# Substitutions in a minibinder against a Nostoc MpsC domain protein

The target was the Na+-translocating membrane potential-generating system MpsC domain-containing protein from Nostoc.

Target sequence: MIQPTLGQLETEISDQVKNLYNQRLGQPPSQIICHFFDNEIVISLENSVTPVEETLLQGGYDNLAEQVRLYLDKLIKPQLKKIIEEIVGKPVLDLMTNTNLATGRTGIIVVLKSII

Starting binder: MLEELFRRKRAEVERLSARESRPEARFRRSAFRVLYRFYRRHGGDLRRLLPFFRLVASFPPEMRELVEVLERL

This is the structural model for those sequences.
């Protein structure tokens, strides 16, 4: 059986994560960095703030924009987990996200059951 | 110097994270654990990791001091 390289896995994860954010949030990230660290994956998305969130921020409704992001991140986590499990072929034990609306960056840290 | 700063920040993150169960605290713990293991793996040469450290450290505010040190490299 041919095993994909870490680079191939990183590329596939980046492509699928971009598609997911486009499909579910209407905002494909402008840049994705995906890197494996032992049994963890760190993913960074640039320009992940949606047009609705940007409009709220421009109007001075920062608290509401933060609430929107809180629920968007919660909504997308199960699908992120599924995509990553399918690509790496290992169970995801934990998946954590954090979005900084001021910078437009989203960080994702994935904990896998075992090293790839 | 960098090693002592890193050790101090590790202890700080662990202490703060032990008191919080929110997703933000779990993200901070995991982010720092990844950074620390990568620092150890590369013999303390953080310049190779600067773009990654800036990215991950931009999320938790307690990492700001590390980012400032890295930016002087």
């Amino acid at each position: 059986m041919i095993q994909p390289t870490l680079g191939q896995l990183e590329t596939e994860i980046s492509d699928q994560v971009k598609n997911l954010y486009n499909q579910r949030l209407g905002q494909p990230p402008s840049q994705i960095i995906c890197h494996f660290f032992d049994n963890e994956i760190v993913i960074s998305l640039e320009n992940s703030v949606t047009p609705v969130e940007e409009t709220l921020l421009q109007g001075g409704y920062d608290n509401l924009a933060e609430q929107v992001r809180l629920y968007l991140d919660k909504l997308i986590k199960p699908q992120l987990k599924k995509i990553i499990e399918e690509i790496v072929g290992k169970p995801v034990l934990d998946l954590m996200t954090n979005t900084n609306l001021a910078t437009g960056r989203t960080g994702i840290i994935v904990v896998l059951k075992s090293i790839i | 110097m960098l090693e002592e700063l890193f050790r101090r920040k590790r202890a700080e993150v662990e202490r703060l994270s032990a008191r919080e169960s929110r997703p933000e605290a779990r993200f901070r713990r995991s982010a720092f654990r990844v950074l620390y293991r990568f620092y150890r793996r590369h013999g303390g040469d953080l310049r190779r990791l600067l773009p990654f450290f800036r990215l991950v450290a931009s999320f938790p505010p307690e990492m700001r001091e590390l980012v400032e040190v890295l930016e002087r490299l």

All structures and binding outcomes here are computed predictions, not experimental measurements.

## 1. F59Q

Introducing F59Q into the binder left its predicted affinity about the same. Neither the starting design nor this mutant, with polar glutamine in helix 3, could be placed reliably on the target. The starting design remained the template.

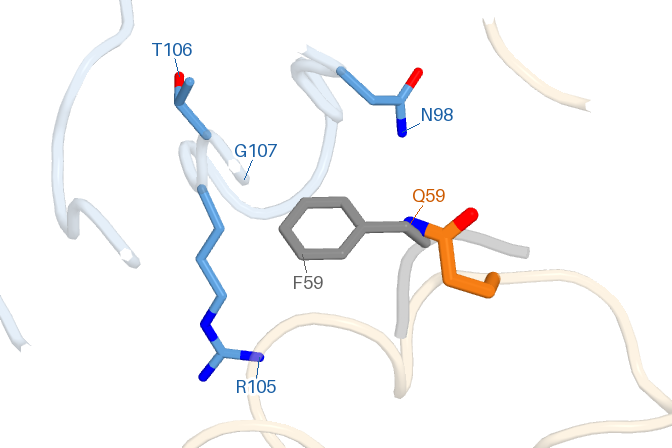
F59Q near target Asn98, Arg105, Thr106 and Gly107, with the old side chain gray, the new one orange and target residues blue. Throughout, dashed lines are the polar contacts of just the one model drawn; a bond that most other predictions lack is treated as absent in the text.

## 2. F38D/F52R

Following F38D/F52R, the modelled complex was far more stable and had a defined pose. Binder Asp38 (helix 2) and Arg52 (helix 3) both lay against target Phe37. Arg52 also hydrogen-bonded to the backbone of target Phe36, which a phenylalanine side chain cannot do. This mutant became the template.

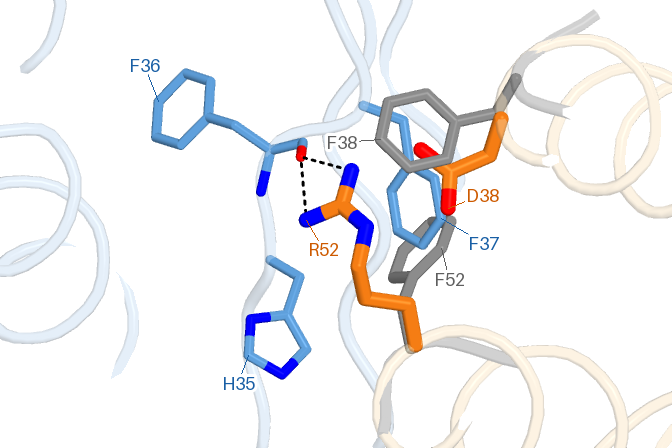
Overlay of F38D/F52R beside target His35, Phe36 and Phe37.

## 3. D38E/F59A

The D38E/F59A mutant was predicted to underperform the template. Binder Phe59 had covered target Ser44, Arg105, Thr106 and Gly107, whereas alanine only grazed Asn98 and Gly107. Binder Glu38 still met target Phe37 but approached the like-charged target Asp38, and the Arg52 hydrogen bond disappeared. Reduced packing and repulsion may both have contributed.

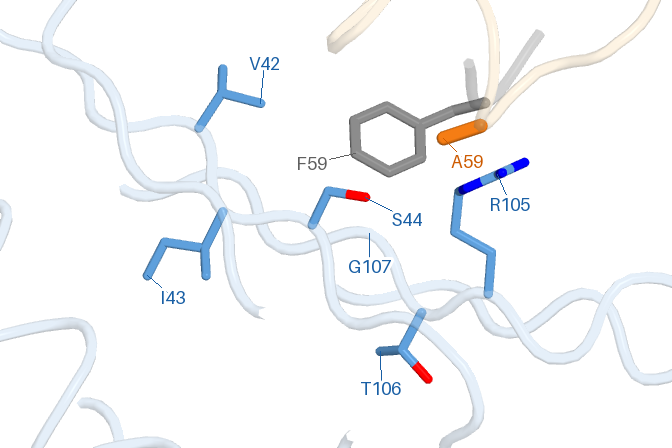
F59A beside target Ser44, Arg105, Thr106 and Gly107.

## 4. E24L/R52Y

E24L/R52Y was strongly destabilizing for predicted binding, leaving no reliable pose. Binder Glu24 had only brushed target Asn98, so removing Arg52, with its backbone hydrogen bond, was the likelier cause.

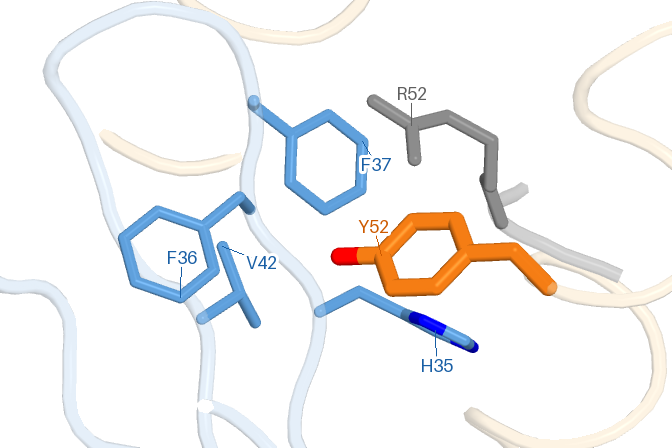
Overlay of R52Y beside target His35, Phe36 and Phe37.

## 5. E24D/R41M/L55G/S58V

Introducing E24D/R41M/L55G/S58V sharply lowered predicted affinity, and the pose became uncertain. Binder Arg41 had formed a salt bridge with target Asp38, Leu55 had rested on target Ile33, His35, Val42 and Ser44, and the backbone of Ser58 had hydrogen-bonded to target Arg105. Methionine has no charge and glycine no side chain, but the individual effects could not be separated.

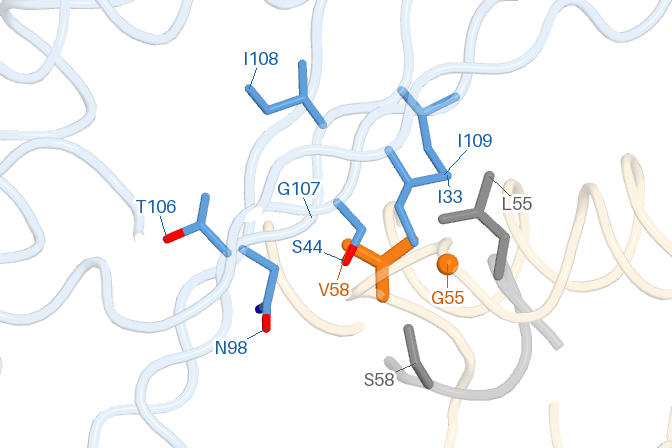
Overlay of L55G/S58V near target Ile33, Ser44 and Gly107.

## 6. R26V

Following R26V, the modelled complex was much less stable and lacked a dependable pose. Binder Arg26, in helix 2, had paired with target Asp94 while lying against Met96. Short, uncharged valine presumably could not fill both roles.

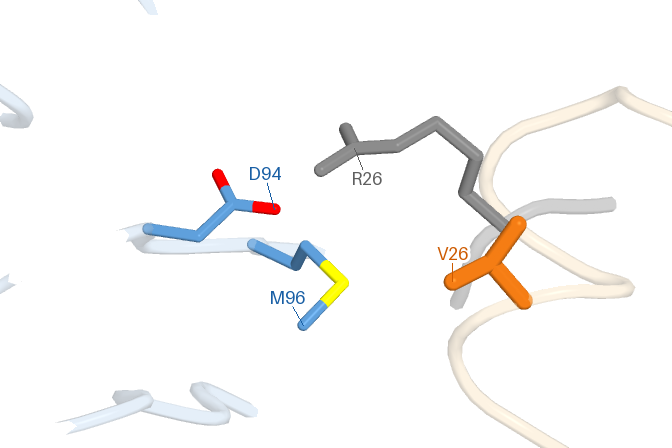
R26V beside target Asp94 and Met96.

## 7. S30Q/R41Y

The S30Q/R41Y mutant fell below the template in predicted binding. Binder Gln30 kept serine's contacts with target Met96 and Ile109 and added a hydrogen bond to Glu40. However, binder Tyr41 touched target Asp38 without the former salt bridge, and binder Val34 lost contact with target Val42. These losses probably outweighed the new bond.

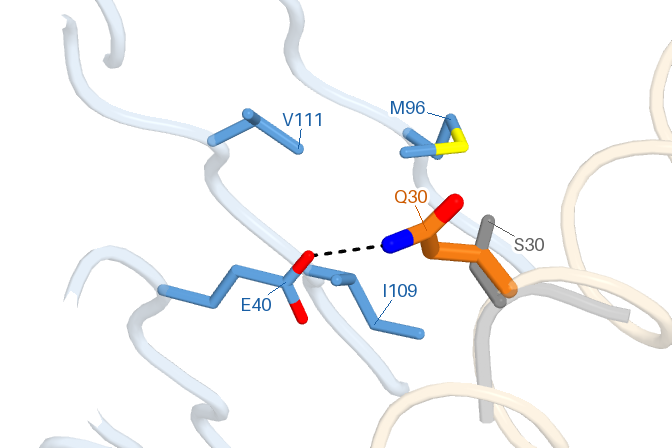
S30Q beside target Glu40, Met96 and Ile109.

## 8. D38F/L50R/R52Y/L55F

D38F/L50R/R52Y/L55F was predicted to destabilize binding. Binder position 38 still touched target Phe37, and position 50 stayed off the interface. Tyr52 kept none of arginine's contacts, while Phe55 retained target Val42 and Ser44 but lost Ile33 and His35. Binder Val56 and Phe59 also shed contacts, suggesting that helix 3 sat less well.

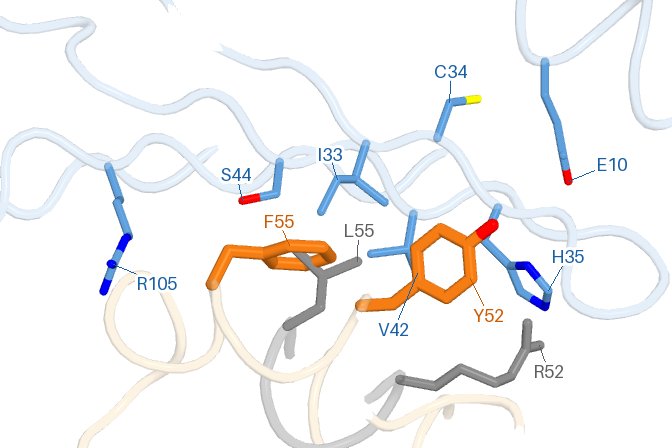
Overlay of R52Y/L55F near target Ile33, His35, Val42 and Ser44.

## 9. A18R/L55V

Introducing A18R/L55V raised predicted affinity. Binder position 18, in helix 1, had no lasting target contact before or after. Val55 kept leucine's packing against target Ile33 and Val42, though not His35 and Ser44, and binder Ser58 gained a hydrogen bond to Ser44. The smaller side chain may have let helix 3 settle better, although its effect was not isolated. Both substitutions were carried forward.

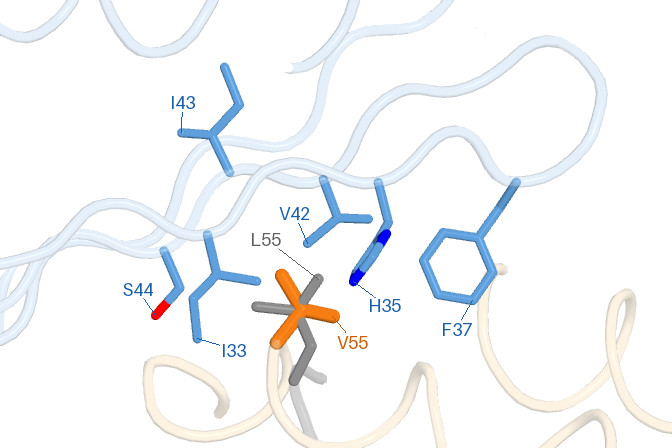
L55V beside target Ile33, His35, Val42 and Ser44.

## 10. V34F

Following V34F, the complex was predicted to be far less stable, with no well-defined pose. Binder Val34, in helix 2, had fitted against target Phe37 and Val42. An aromatic ring was probably too bulky for that space.

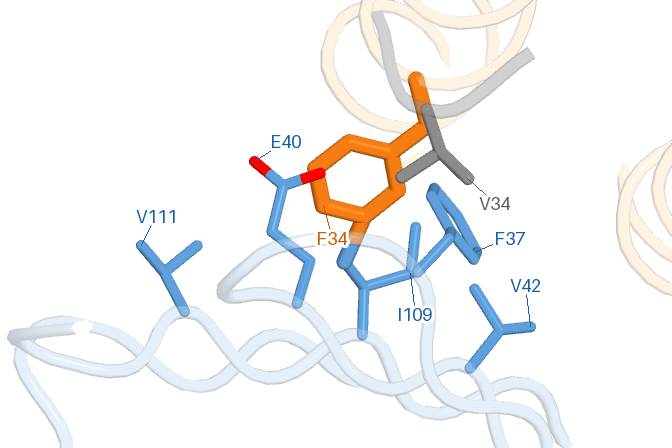
V34F beside target Phe37, Glu40 and Val42.

## 11. A57L

The A57L mutant was predicted to underperform the template by a wide margin and could not be placed reliably. Binder Ala57, in helix 3, had lain against target Arg105, where the larger leucine may have crowded the interface.

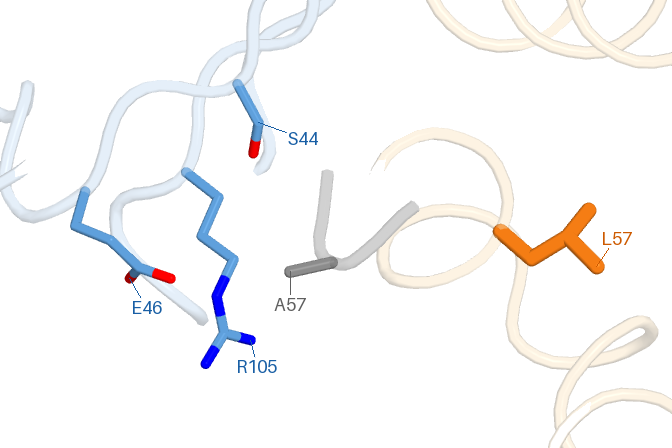
Overlay of A57L near target Ser44, Glu46 and Arg105.

## 12. R26K/R54E

R26K/R54E was strongly destabilizing for modelled binding. Binder Lys26 preserved arginine's contacts with target Asp94 and Met96, which pointed to position 54 as the likelier cause. Arg54 had only skimmed target Gln31 and Ile33, whereas Glu54 met Ser44 and Arg105 and came near the like-charged Glu46. Binder Val55, Ser58 and Phe59 each lost a contact.

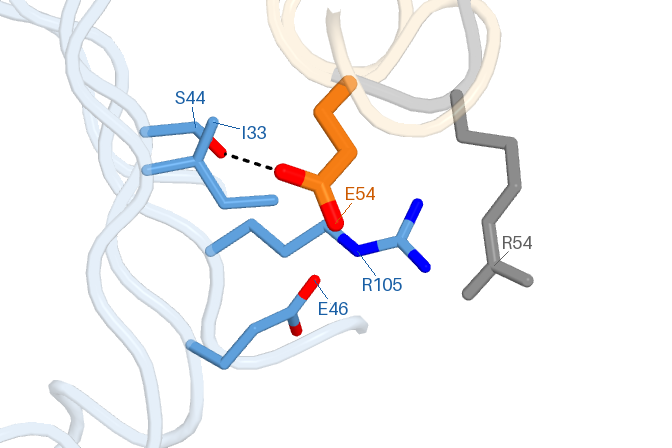
Overlay of R54E near target Ile33, Ser44, Glu46 and Arg105.

## 13. E24S/R26Q/A31N/R52Q

Introducing E24S/R26Q/A31N/R52Q greatly lowered predicted affinity and left the pose unresolved. Binder Glu24 and Ala31 had been marginal contacts. The loss more plausibly came from replacing Arg26, the partner of target Asp94, and Arg52, which engaged target His35, Phe36 and Phe37, with shorter, neutral glutamines.

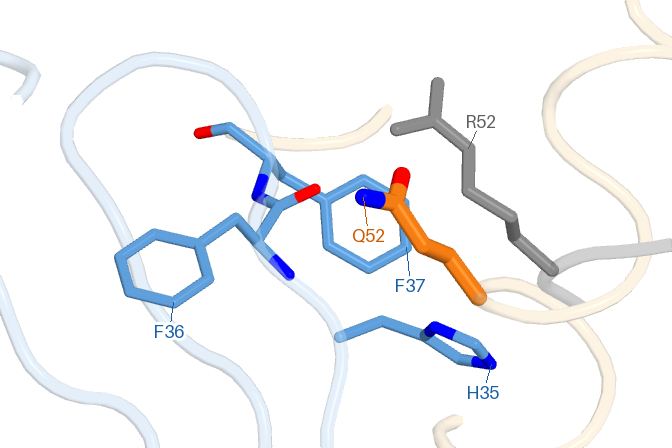
Overlay of R52Q beside target His35, Phe36 and Phe37.

## 14. R37S

Following R37S, the computed complex was much less stable. Binder Arg37, in helix 2, had formed salt bridges with target Asp38 and Glu40 and a hydrogen bond to Asn39. Serine made no persistent contact, so this acidic patch appeared to need a long, positive side chain.

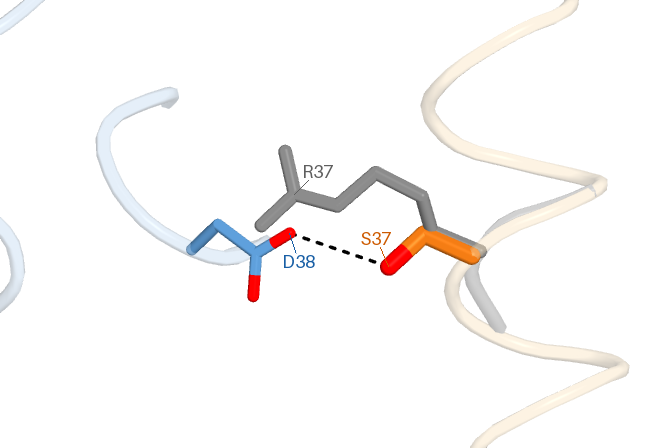
Overlay of R37S near target Asp38.

## 15. D38F

The D38F mutant was predicted to outperform the template, and replaced it. Binder Phe38 kept the contact with target Phe37 and added one with target Asp38, while binder Val34 and Leu49 also gained packing. Exchanging a carboxylate for a ring probably suited this aromatic, acidic surface. Because this restored the starting residue, the gain in mutant 2 likely came from Arg52.

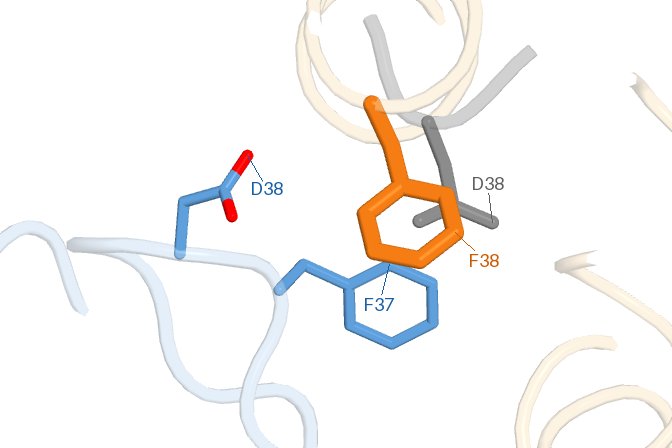
D38F beside target Phe37 and Asp38.

## 16. R26L/S30A/F38S/R52A

R26L/S30A/F38S/R52A was predicted to destabilize binding severely. Binder Leu26 still touched target Met96 but lost the Asp94 salt bridge, Ser38 scarcely reached target Phe37, and Ala52 lost the hydrogen bond to target Phe36. Only Ala30 kept its predecessor's contacts. The remaining packing apparently could not compensate.

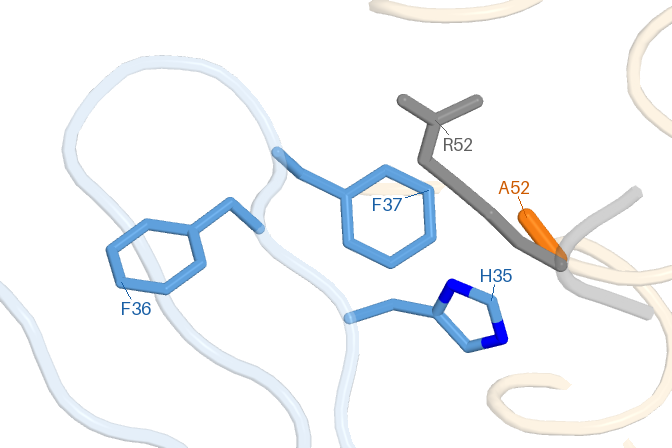
R52A beside target His35, Phe36 and Phe37.

## 17. S30T/L35M/L46K/L73Q

Introducing S30T/L35M/L46K/L73Q raised predicted affinity. Binder Thr30, like serine, lay against target Met96 and Ile109, and its extra methyl group may have suited them. Met35 remained a glancing contact with target Phe37, and positions 46 and 73 stayed off the interface. Contacts elsewhere were both gained and lost, so no single substitution could be credited. All four entered the template.

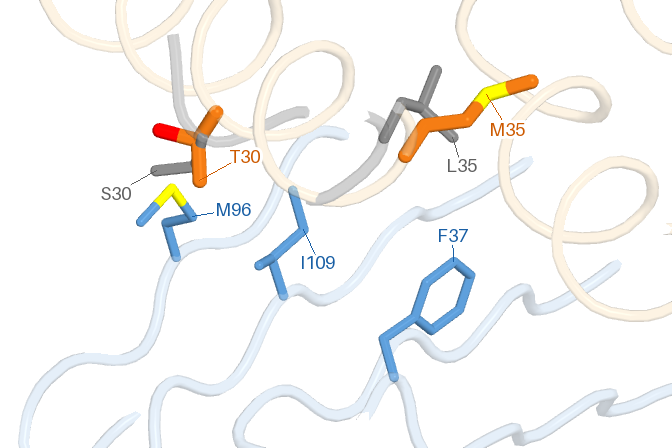
S30T/L35M near target Phe37, Met96 and Ile109.

## 18. P60M

Following P60M, the modelled complex was more stable, and the substitution was kept. Neither residue at this binder loop position made lasting contact with the target, and binder Phe27, Arg52 and Val56 each lost some packing. The contacts did not explain the gain.

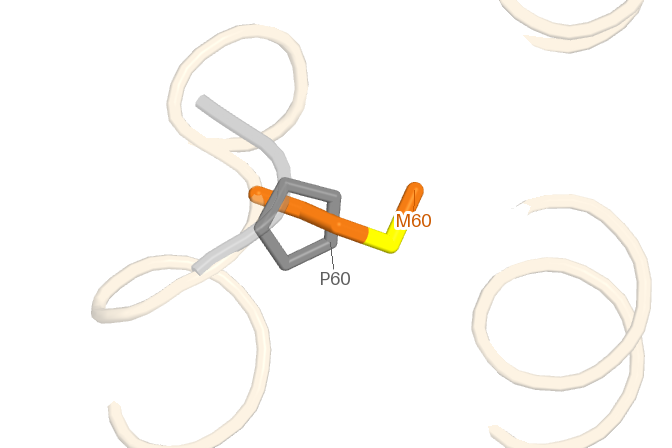
P60M, with no target residue close enough to be drawn.

## Final design and target preferences

Mutant 18 was the best design overall, with a confidently modelled interface and far stronger predicted binding than the start. It carried A18R/S30T/L35M/L46K/F52R/L55V/P60M/L73Q.

Final binder: MLEELFRRKRAEVERLSRRESRPEARFRRTAFRVMYRFYRRHGGDKRRLLPRFRVVASFMPEMRELVEVLERQ

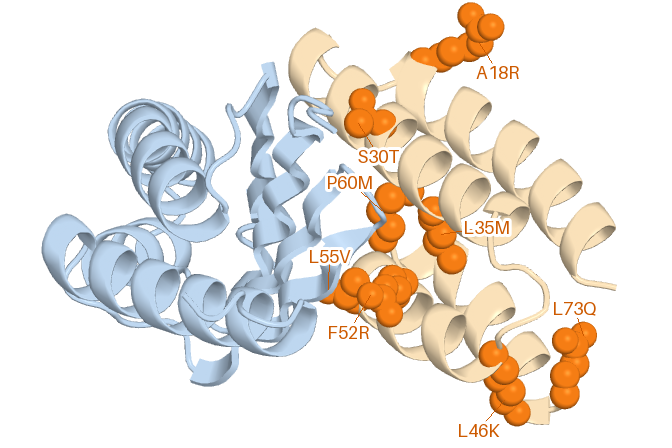
The final complex, with the target pale blue, the binder pale orange and side chains that differ from the start as orange spheres.

The predictions favored long, positive side chains facing the target's acidic residues. Binder Arg26 paired with target Asp94, Arg37 with Glu40, and Arg41 with Asp38. Binder Arg52 paired with target Glu10 and hydrogen-bonded to the Phe36 backbone. Every mutant that replaced one of these arginines fared worse, although only positions 26 and 37 were changed alone.

On the target's strands, the predictions favored closely sized, mostly nonpolar residues. Binder Phe27 and Thr30 covered target Met96 and Ile109, Val34 and Phe38 met target Phe37, and Val55 and Phe59 lay on target Val42 and Ser44. Binder Ser58 added hydrogen bonds to target Ser44 and Arg105.

The predictions argued against bulk at binder positions 34 and 57. Less certainly, they disfavored glycine or phenylalanine at 55, alanine at 59, and acidic residues at 38 and 54, near target Asp38 and Glu46.